Scientist: The target is a pyridoxamine 5'-phosphate oxidase-related FMN-binding protein from the Terrabacteria group: MASRGPAADLMVVIDDAHRTPAAWEDTRSTLEAAQWFWLATVRPDGRPHLVPLLAIWMDDALYFAASPNSRKGRNLADDPHCTIATREHGVDLVIEGEAVRVTDEARLHRLADAYADKYGWQVEVRDGALYGDGAPTAGPPPYAVYALTPATAFGFPAGQQFPPTRWRFASGSD

The starting minibinder is: MDFKYMIALFRSSPDKKALKDALFAAAENGDEEEGKRLIRKLFDGKASDEDVDQIYFFVAAAFE

A model of the two together, with the target as the first chain:
Amino acid sequence: MASRGPAADLMVVIDDAHRTPAAWEDTRSTLEAAQWFWLATVRPDGRPHLVPLLAIWMDDALYFAASPNSRKGRNLADDPHCTIATREHGVDLVIEGEAVRVTDEARLHRLADAYADKYGWQVEVRDGALYGDGAPTAGPPPYAVYALTPATAFGFPAGQQFPPTRWRFASGSD
Amino acid sequence: MDFKYMIALFRSSPDKKALKDALFAAAENGDEEEGKRLIRKLFDGKASDEDVDQIYFFVAAAFE
């Protein structure tokens, strides 16, 4: 059974001893452990917007909850391109792609379980959204759910655990 | 900041529902002073000034 991870490339060539880029699969524990993320979206006039975010790595995507009426929600409705960044385990990770609204009941139920496990946040699935008693970055209910599937990602280690690496994800399963 | 601790304090309670609603309204309107006052009440006065600032930061982010 072959690995389905993205193609990894060195962002810089340092020397022969550092010619092996990091495997994307090694970032999973970092993404699962990271508590605090930053979300960058694009305003209608092209100016960037950047806000704190709580998020769940699940099903090869970053899931997050937000009001569609927030600045980030309005930005994503107009232009789904976004970047999410975090730092954990001595690595800065940057994930680029498009955020897509998620209303699928099965995924929403799995996400609700993941929120309870990671953050202790108790939510219910109803009408294609999440409901709960409120949360810091999500606000009052109801919460729209978005998923960012990576198109490109970057890893920048604080030390020398691996060289700076870029990962390019296939757009489709060839 | 431990986000499990912060989120546990937002859990449903009849005694704290009105405070949570008022906090979100204050943050949506950009009333930082009132928002921080409500956070102190929500945590029974036990949150440090630094924690109050960090909590308001994340609460305000809900509307951004």

All structures and binding effects here are computed and would need experiments to confirm them.

What happens with binder mutations A62->H and F63->V, in helix 4?

Colleague: Predicted binding is greatly reduced. A62 originally rests against target T137 and A138, and F63 against target P140, but the candidate has no reliable placement. Histidine may be too bulky beside this loop, although losing the phenyl ring could also matter.

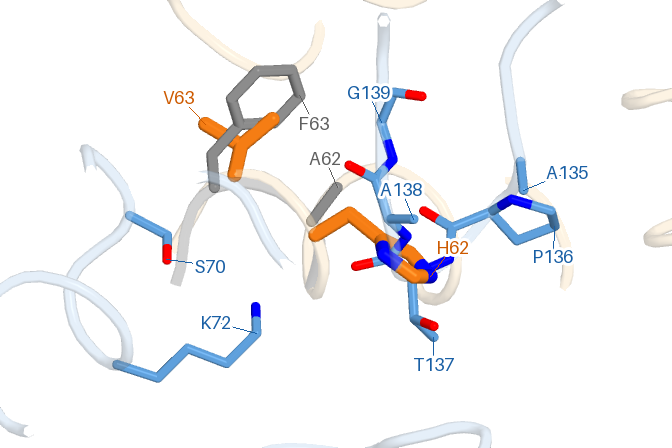
A62->H and F63->V overlaid on the earlier pose near target T137 and A138, with old side chains gray, new ones orange and target residues blue. Throughout, dashed lines are the polar contacts of just the one model drawn; the discussion ignores those that don't recur across predictions.

Scientist: What about F24->Y in helix 2, with A61->E in helix 4?

Colleague: The calculation strongly disfavors them. F24 lies against target G134, G139 and P140, while A61 touches target P52 and hydrogen-bonds through its backbone to K72. No dependable pose emerges afterward, perhaps because these sites poorly accommodate larger, more polar groups.

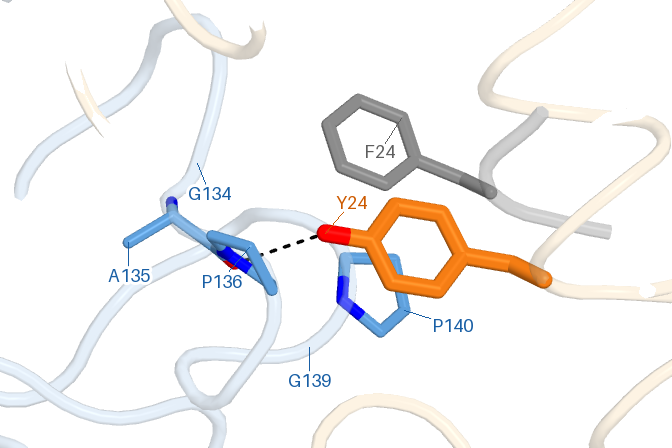
F24->Y beside target G134, G139 and P140.

Scientist: And M6->L in helix 1, with E64->V at the C-terminus?

Colleague: This candidate is inferior by the score. Leucine preserves the contact with target P136. Valine still touches target V51 but loses glutamate's hydrogen bond to H49 and the backbone bonds with R71 and K72. Binder A61 also releases target K72, so lost polar anchoring is a plausible cause.

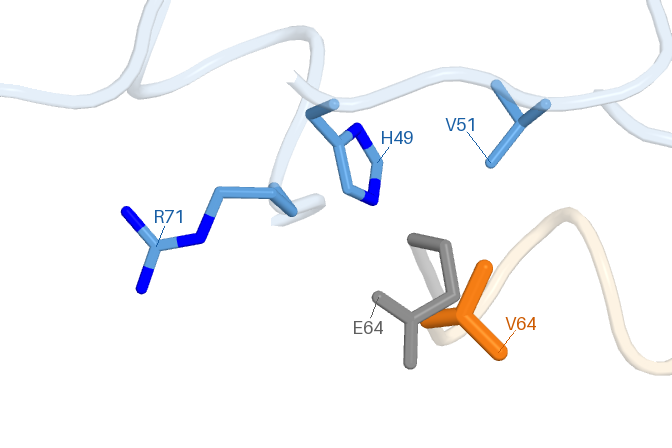
E64->V near target H49, V51 and R71.

Scientist: How do I7->P in helix 1 and E64->P fare?

Colleague: They are predicted to be highly deleterious. I7 normally meets target Y119 and W121, but this candidate cannot be placed with confidence. Proline lacks an amide hydrogen and restricts the backbone, so it could disturb both helix 1 and the terminal hydrogen bonds.

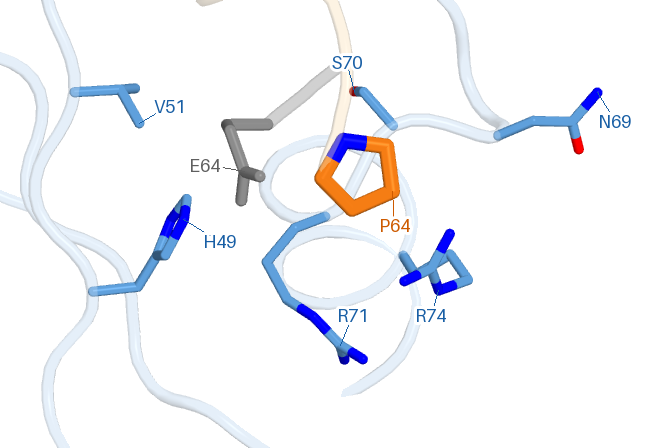
E64->P overlaid on the earlier pose near target H49, V51 and R71.

Scientist: What about I7->F and L9->E, both in helix 1?

Colleague: Predicted binding is improved, and this becomes the running best. F7 keeps target Y119 and W121 and also reaches L54, G120, A135 and P136, suggesting that the ring fills this largely nonpolar site better. Binder F63 gains a backbone bond with target R71. Position 9 has no persistent contact either way, though its contribution cannot be separated.

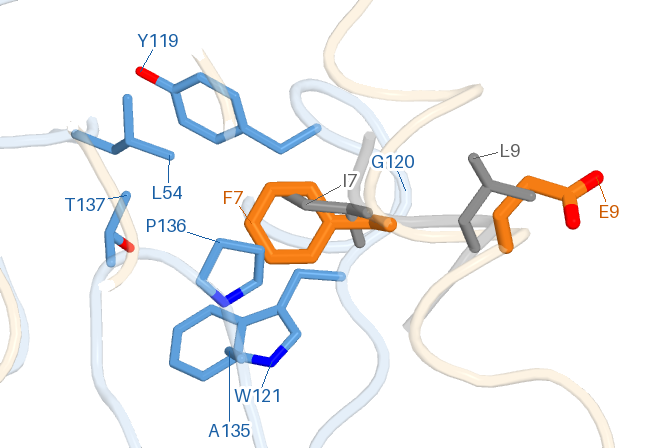
I7->F and L9->E, with target L54, Y119, W121 and P136.

Scientist: On that background, what do K4->E in helix 1 and A62->T do?

Colleague: They are predicted to diminish binding sharply. K4 hydrogen-bonds to the backbone of target D117 and leans on Y119, whereas the candidate has no trustworthy pose. Glutamate cannot replace lysine as a hydrogen-bond donor, and branched threonine may crowd target T137 and A138.

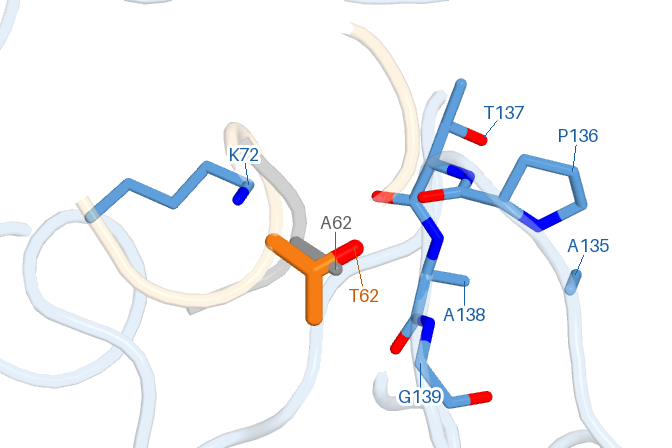
A62->T overlaid on the earlier pose beside target T137 and A138.

Scientist: And F24->H with F63->T?

Colleague: The pair is far inferior by the score. Both phenylalanines lie against target P140. H24 only grazes target A135, P136 and G139, while T63 skims S70 and R71 without the backbone bond. Smaller, more polar side chains probably cover this glycine- and proline-rich loop poorly.

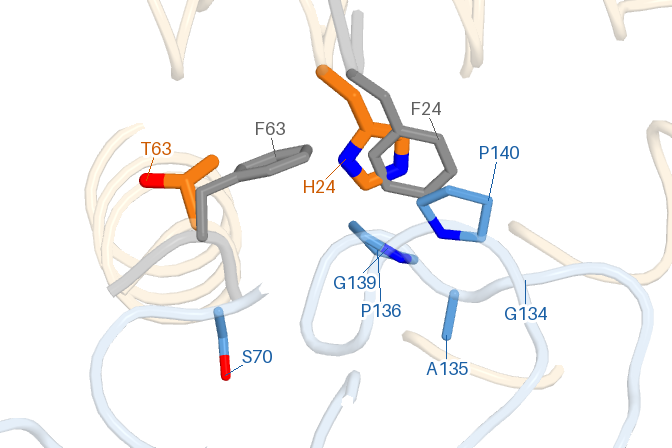
F24->H and F63->T near target S70, G139 and P140.

Scientist: What comes of R11->P in helix 1, with F63->I?

Colleague: Predicted binding is much reduced. R11 hydrogen-bonds to the backbone of target G120 and touches Q122, while proline merely brushes target D133 and may distort the helix. I63 loses the target P140 contact and R71 bond, hinting that hydrophobicity alone is insufficient there.

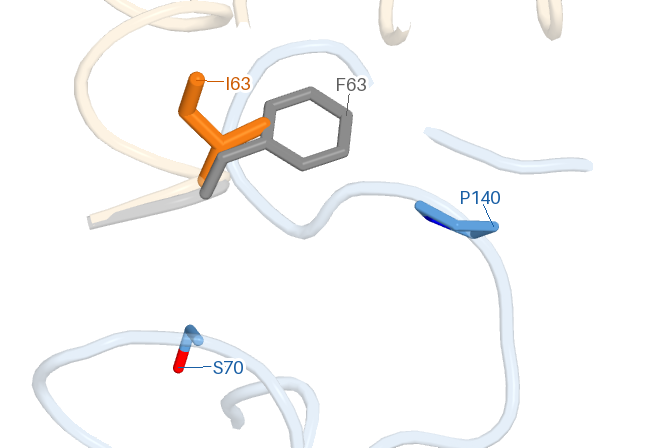
F63->I with target S70 and P140.

Scientist: How about Q54->I and F57->M, in helix 4?

Colleague: The calculation favors them, and both carry forward. Binder Q54 hardly reaches target W36, whereas isoleucine settles against it, plausibly a better partner for the indole ring. M57 retains target W36 and P52 but gives up W38, and binder F58 gains target L53. Either mutation could be responsible.

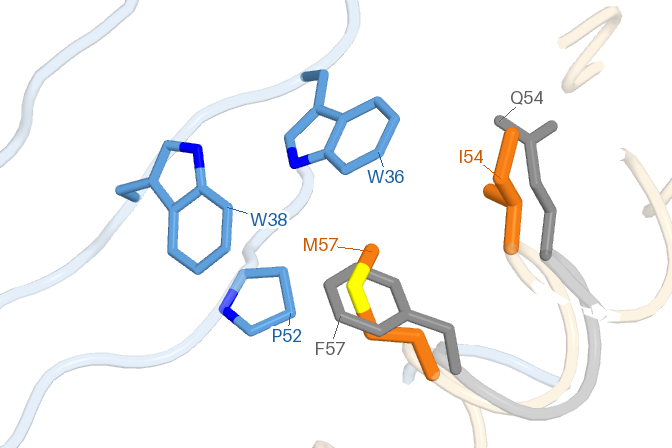
Q54->I and F57->M beside target W36, W38 and P52.

Scientist: What do R11->L and E64->I give?

Colleague: They are strongly disfavored by the calculation. L11 trades the bond to target G120 for contacts with Y119, W121 and A135. I64 keeps target V51 and bonds to H49 through its backbone, but loses R71 and K72. Binder F3 and K4 also leave target Y119. The added nonpolar contacts apparently fail to compensate.

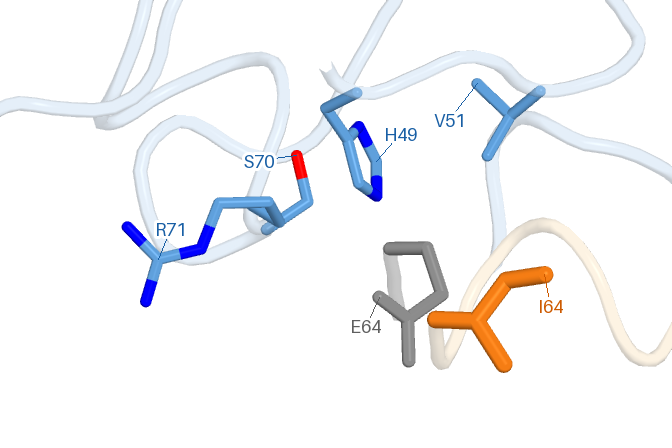
E64->I near target H49, V51 and R71.

Scientist: And M1->F at the N-terminus, with Y5->W in helix 1?

Colleague: These are predicted to boost binding, and both join the running best. Neither position touches the target consistently, before or after. A salt bridge appears between binder K20 and target D133, but the contacts at the mutated sites do not explain the gain.

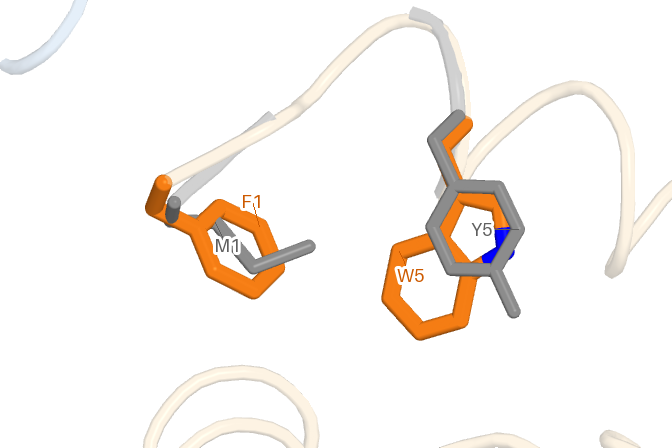
M1->F and Y5->W, with no target residue close enough to draw.

Scientist: What happens with K4->I and, in helix 4, F58->Y?

Colleague: The predicted effect is severely deleterious. F58 nestles among target W36, P52, L53, L54 and T137, and the candidate has no convincing bound arrangement. A hydroxyl may be costly in that mostly nonpolar setting, but isoleucine also cannot make lysine's bond to target D117.

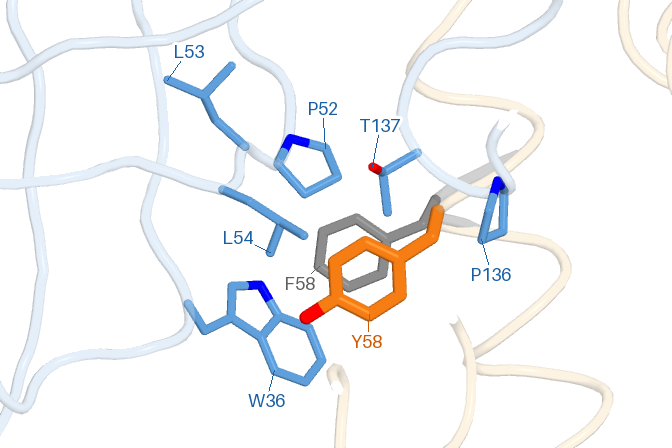
F58->Y overlaid on the earlier pose among target W36, P52, L53 and L54.

Scientist: How does F24->K with F63->L compare?

Colleague: It is markedly inferior by the score. F24 spans target G134, A135, G139 and P140, whereas lysine scarcely reaches P140. L63 loses that proline too, along with the bond to target R71. The loop again seems to suit broad, flat rings.

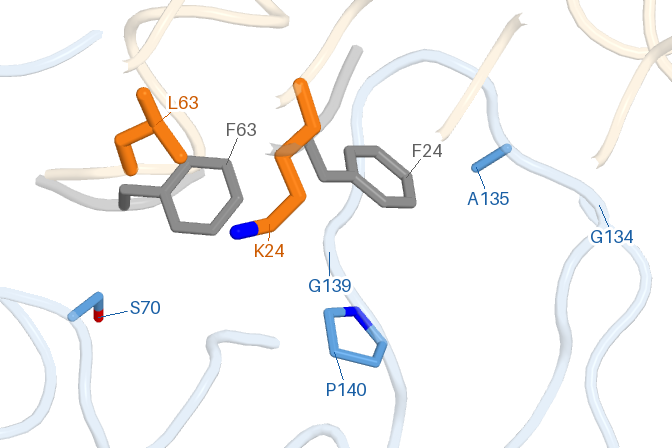
F24->K and F63->L near target G134, G139 and P140.

Scientist: And F63->L paired with R11->T?

Colleague: Predicted binding is reduced. T11 loses target G120 and Q122, and L63 again only grazes target S70 and R71. The setback is smaller than in the previous candidate, possibly because binder F24 remains.

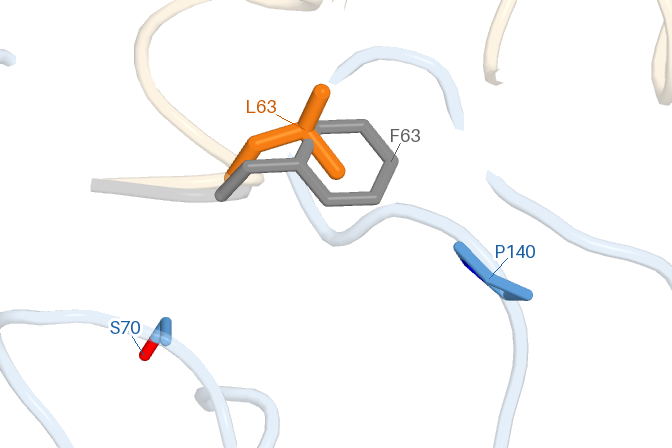
F63->L with target S70 and P140.

Scientist: What about F10->M in helix 1, with A62->G?

Colleague: They are predicted to be about neutral, so the running best stands. M10 keeps target P136 but loses G134 and A135. G62 exchanges alanine's packing against target A138 for glancing contacts nearby. Given the histidine and threonine candidates, position 62 may simply need to stay small.

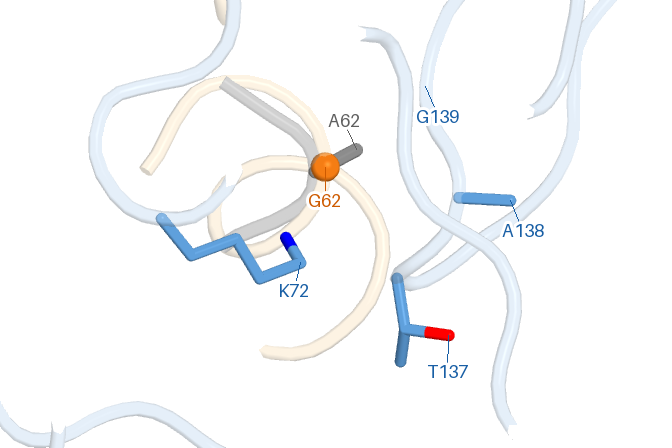
A62->G beside target K72, T137 and A138.

Scientist: What follows from F7->I, with K20->E in helix 2?

Colleague: Predicted binding is essentially unchanged, and neither is kept. I7 retreats to target Y119 and W121, and E20 loses the salt bridge with target D133. New contacts may compensate: binder F1 meets target W36, and binder K16 bonds to the backbone of target D133.

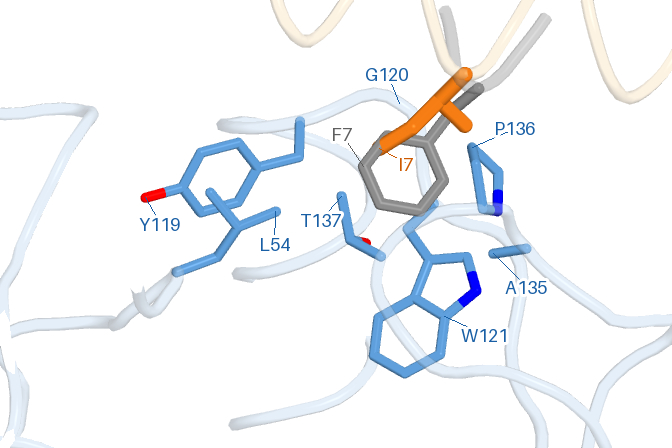
F7->I among target L54, Y119, W121 and P136.

Scientist: And F7->I together with F10->M?

Colleague: This is also predicted to be roughly neutral, leaving the running best in place. Both side chains cover less, but I7 holds target Y119 and W121, and M10 holds P136. Binder S12 gains hydrogen bonds to target D133. Neither ring appears essential here, which cautions against crediting F7 alone for the earlier gain.

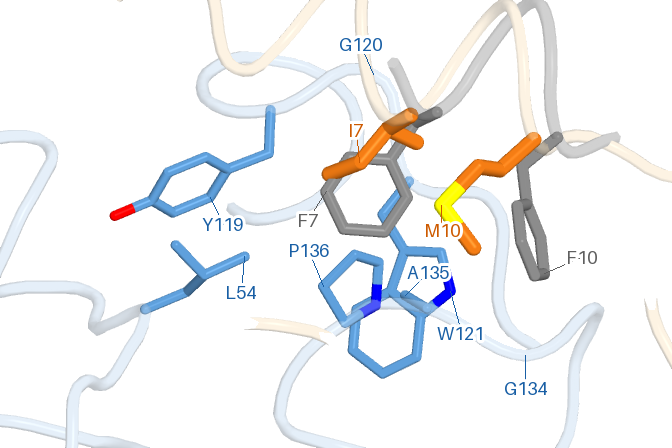
F7->I and F10->M near target Y119, W121 and P136.

Scientist: How do F7->Y and E64->V fare?

Colleague: The calculation disfavors them. Y7 preserves most of the ring's contacts and hydrogen-bonds to target T137. V64 loses target H49, V51 and K72, making only a backbone bond with R71. Those losses make valine the likelier cause, though its effect is not isolated.

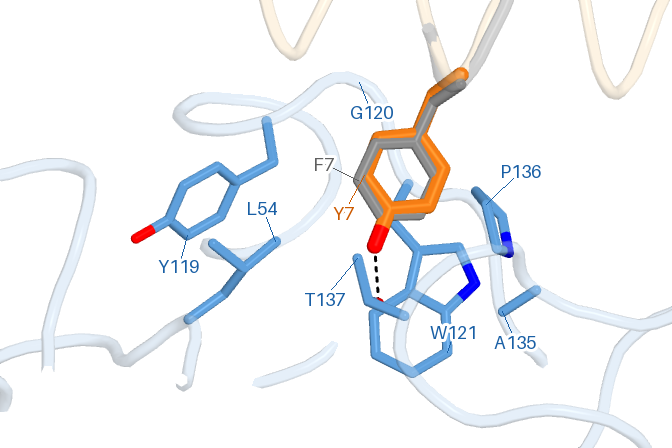
F7->Y beside target Y119, W121 and T137.

Scientist: What about V59->K in helix 4, with E64->Q?

Colleague: They are predicted to diminish binding. K59 still touches target P136, but swaps valine's backbone bond there for bonds to the backbones of A135 and A138. Q64 makes backbone bonds with target R71 and K72, yet loses H49 and V51. Since glutamine is similar in size to glutamate, the carboxylate itself may matter.

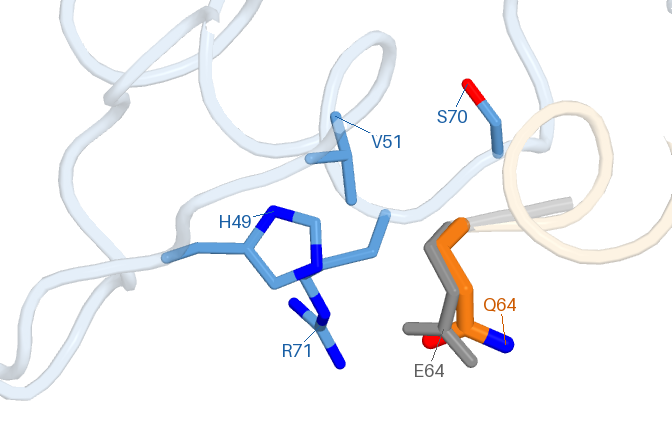
E64->Q near target H49, V51 and R71.

Scientist: Which design is best overall?

Colleague: The one carrying M1->F, Y5->W, I7->F, L9->E, Q54->I and F57->M. It is far superior to the start by the score, and its interface is predicted with confidence: FDFKWMFAEFRSSPDKKALKDALFAAAENGDEEEGKRLIRKLFDGKASDEDVDIIYMFVAAAFE

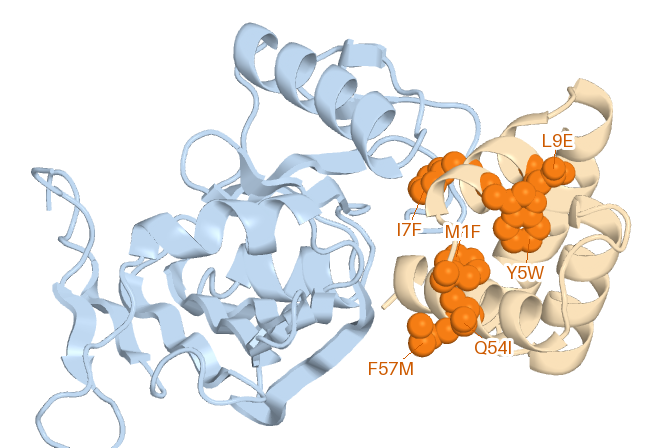
The final complex, with the target pale blue, the binder pale orange and side chains that differ from the start as orange spheres.

Scientist: So what does this target want from a binder?

Colleague: Because the mutations come in pairs, preferences at single positions are inferences. The predictions favor nonpolar coverage of the target patch around W36 and P52, supplied by binder F3, I54, M57 and F58. Binder position 7 meets target Y119 and W121 with either phenylalanine or isoleucine. Along the target loop from G134 to P140, the predictions favor phenylalanine at binder positions 24 and 63, accept phenylalanine or methionine at 10, and retain M6 and V59 against target P136.

They also favor small residues where helix 4 approaches the target, with alanine at 61 and alanine or glycine at 62. Polar anchors complete the interface: binder K4 and R11 bond to the target backbone at D117 and G120, and binder E64 engages target H49 and K72. Every candidate replacing K4, R11, F24, F63 or E64 is disfavored, whereas the salt bridge from binder K20 appears dispensable.

The predictions argue against bulk at binder positions 61 and 62, a hydroxyl on the rings at 24 or 58, proline in helix 1, and exchanging the polar anchors for hydrophobic side chains, even when the exchange creates new contacts.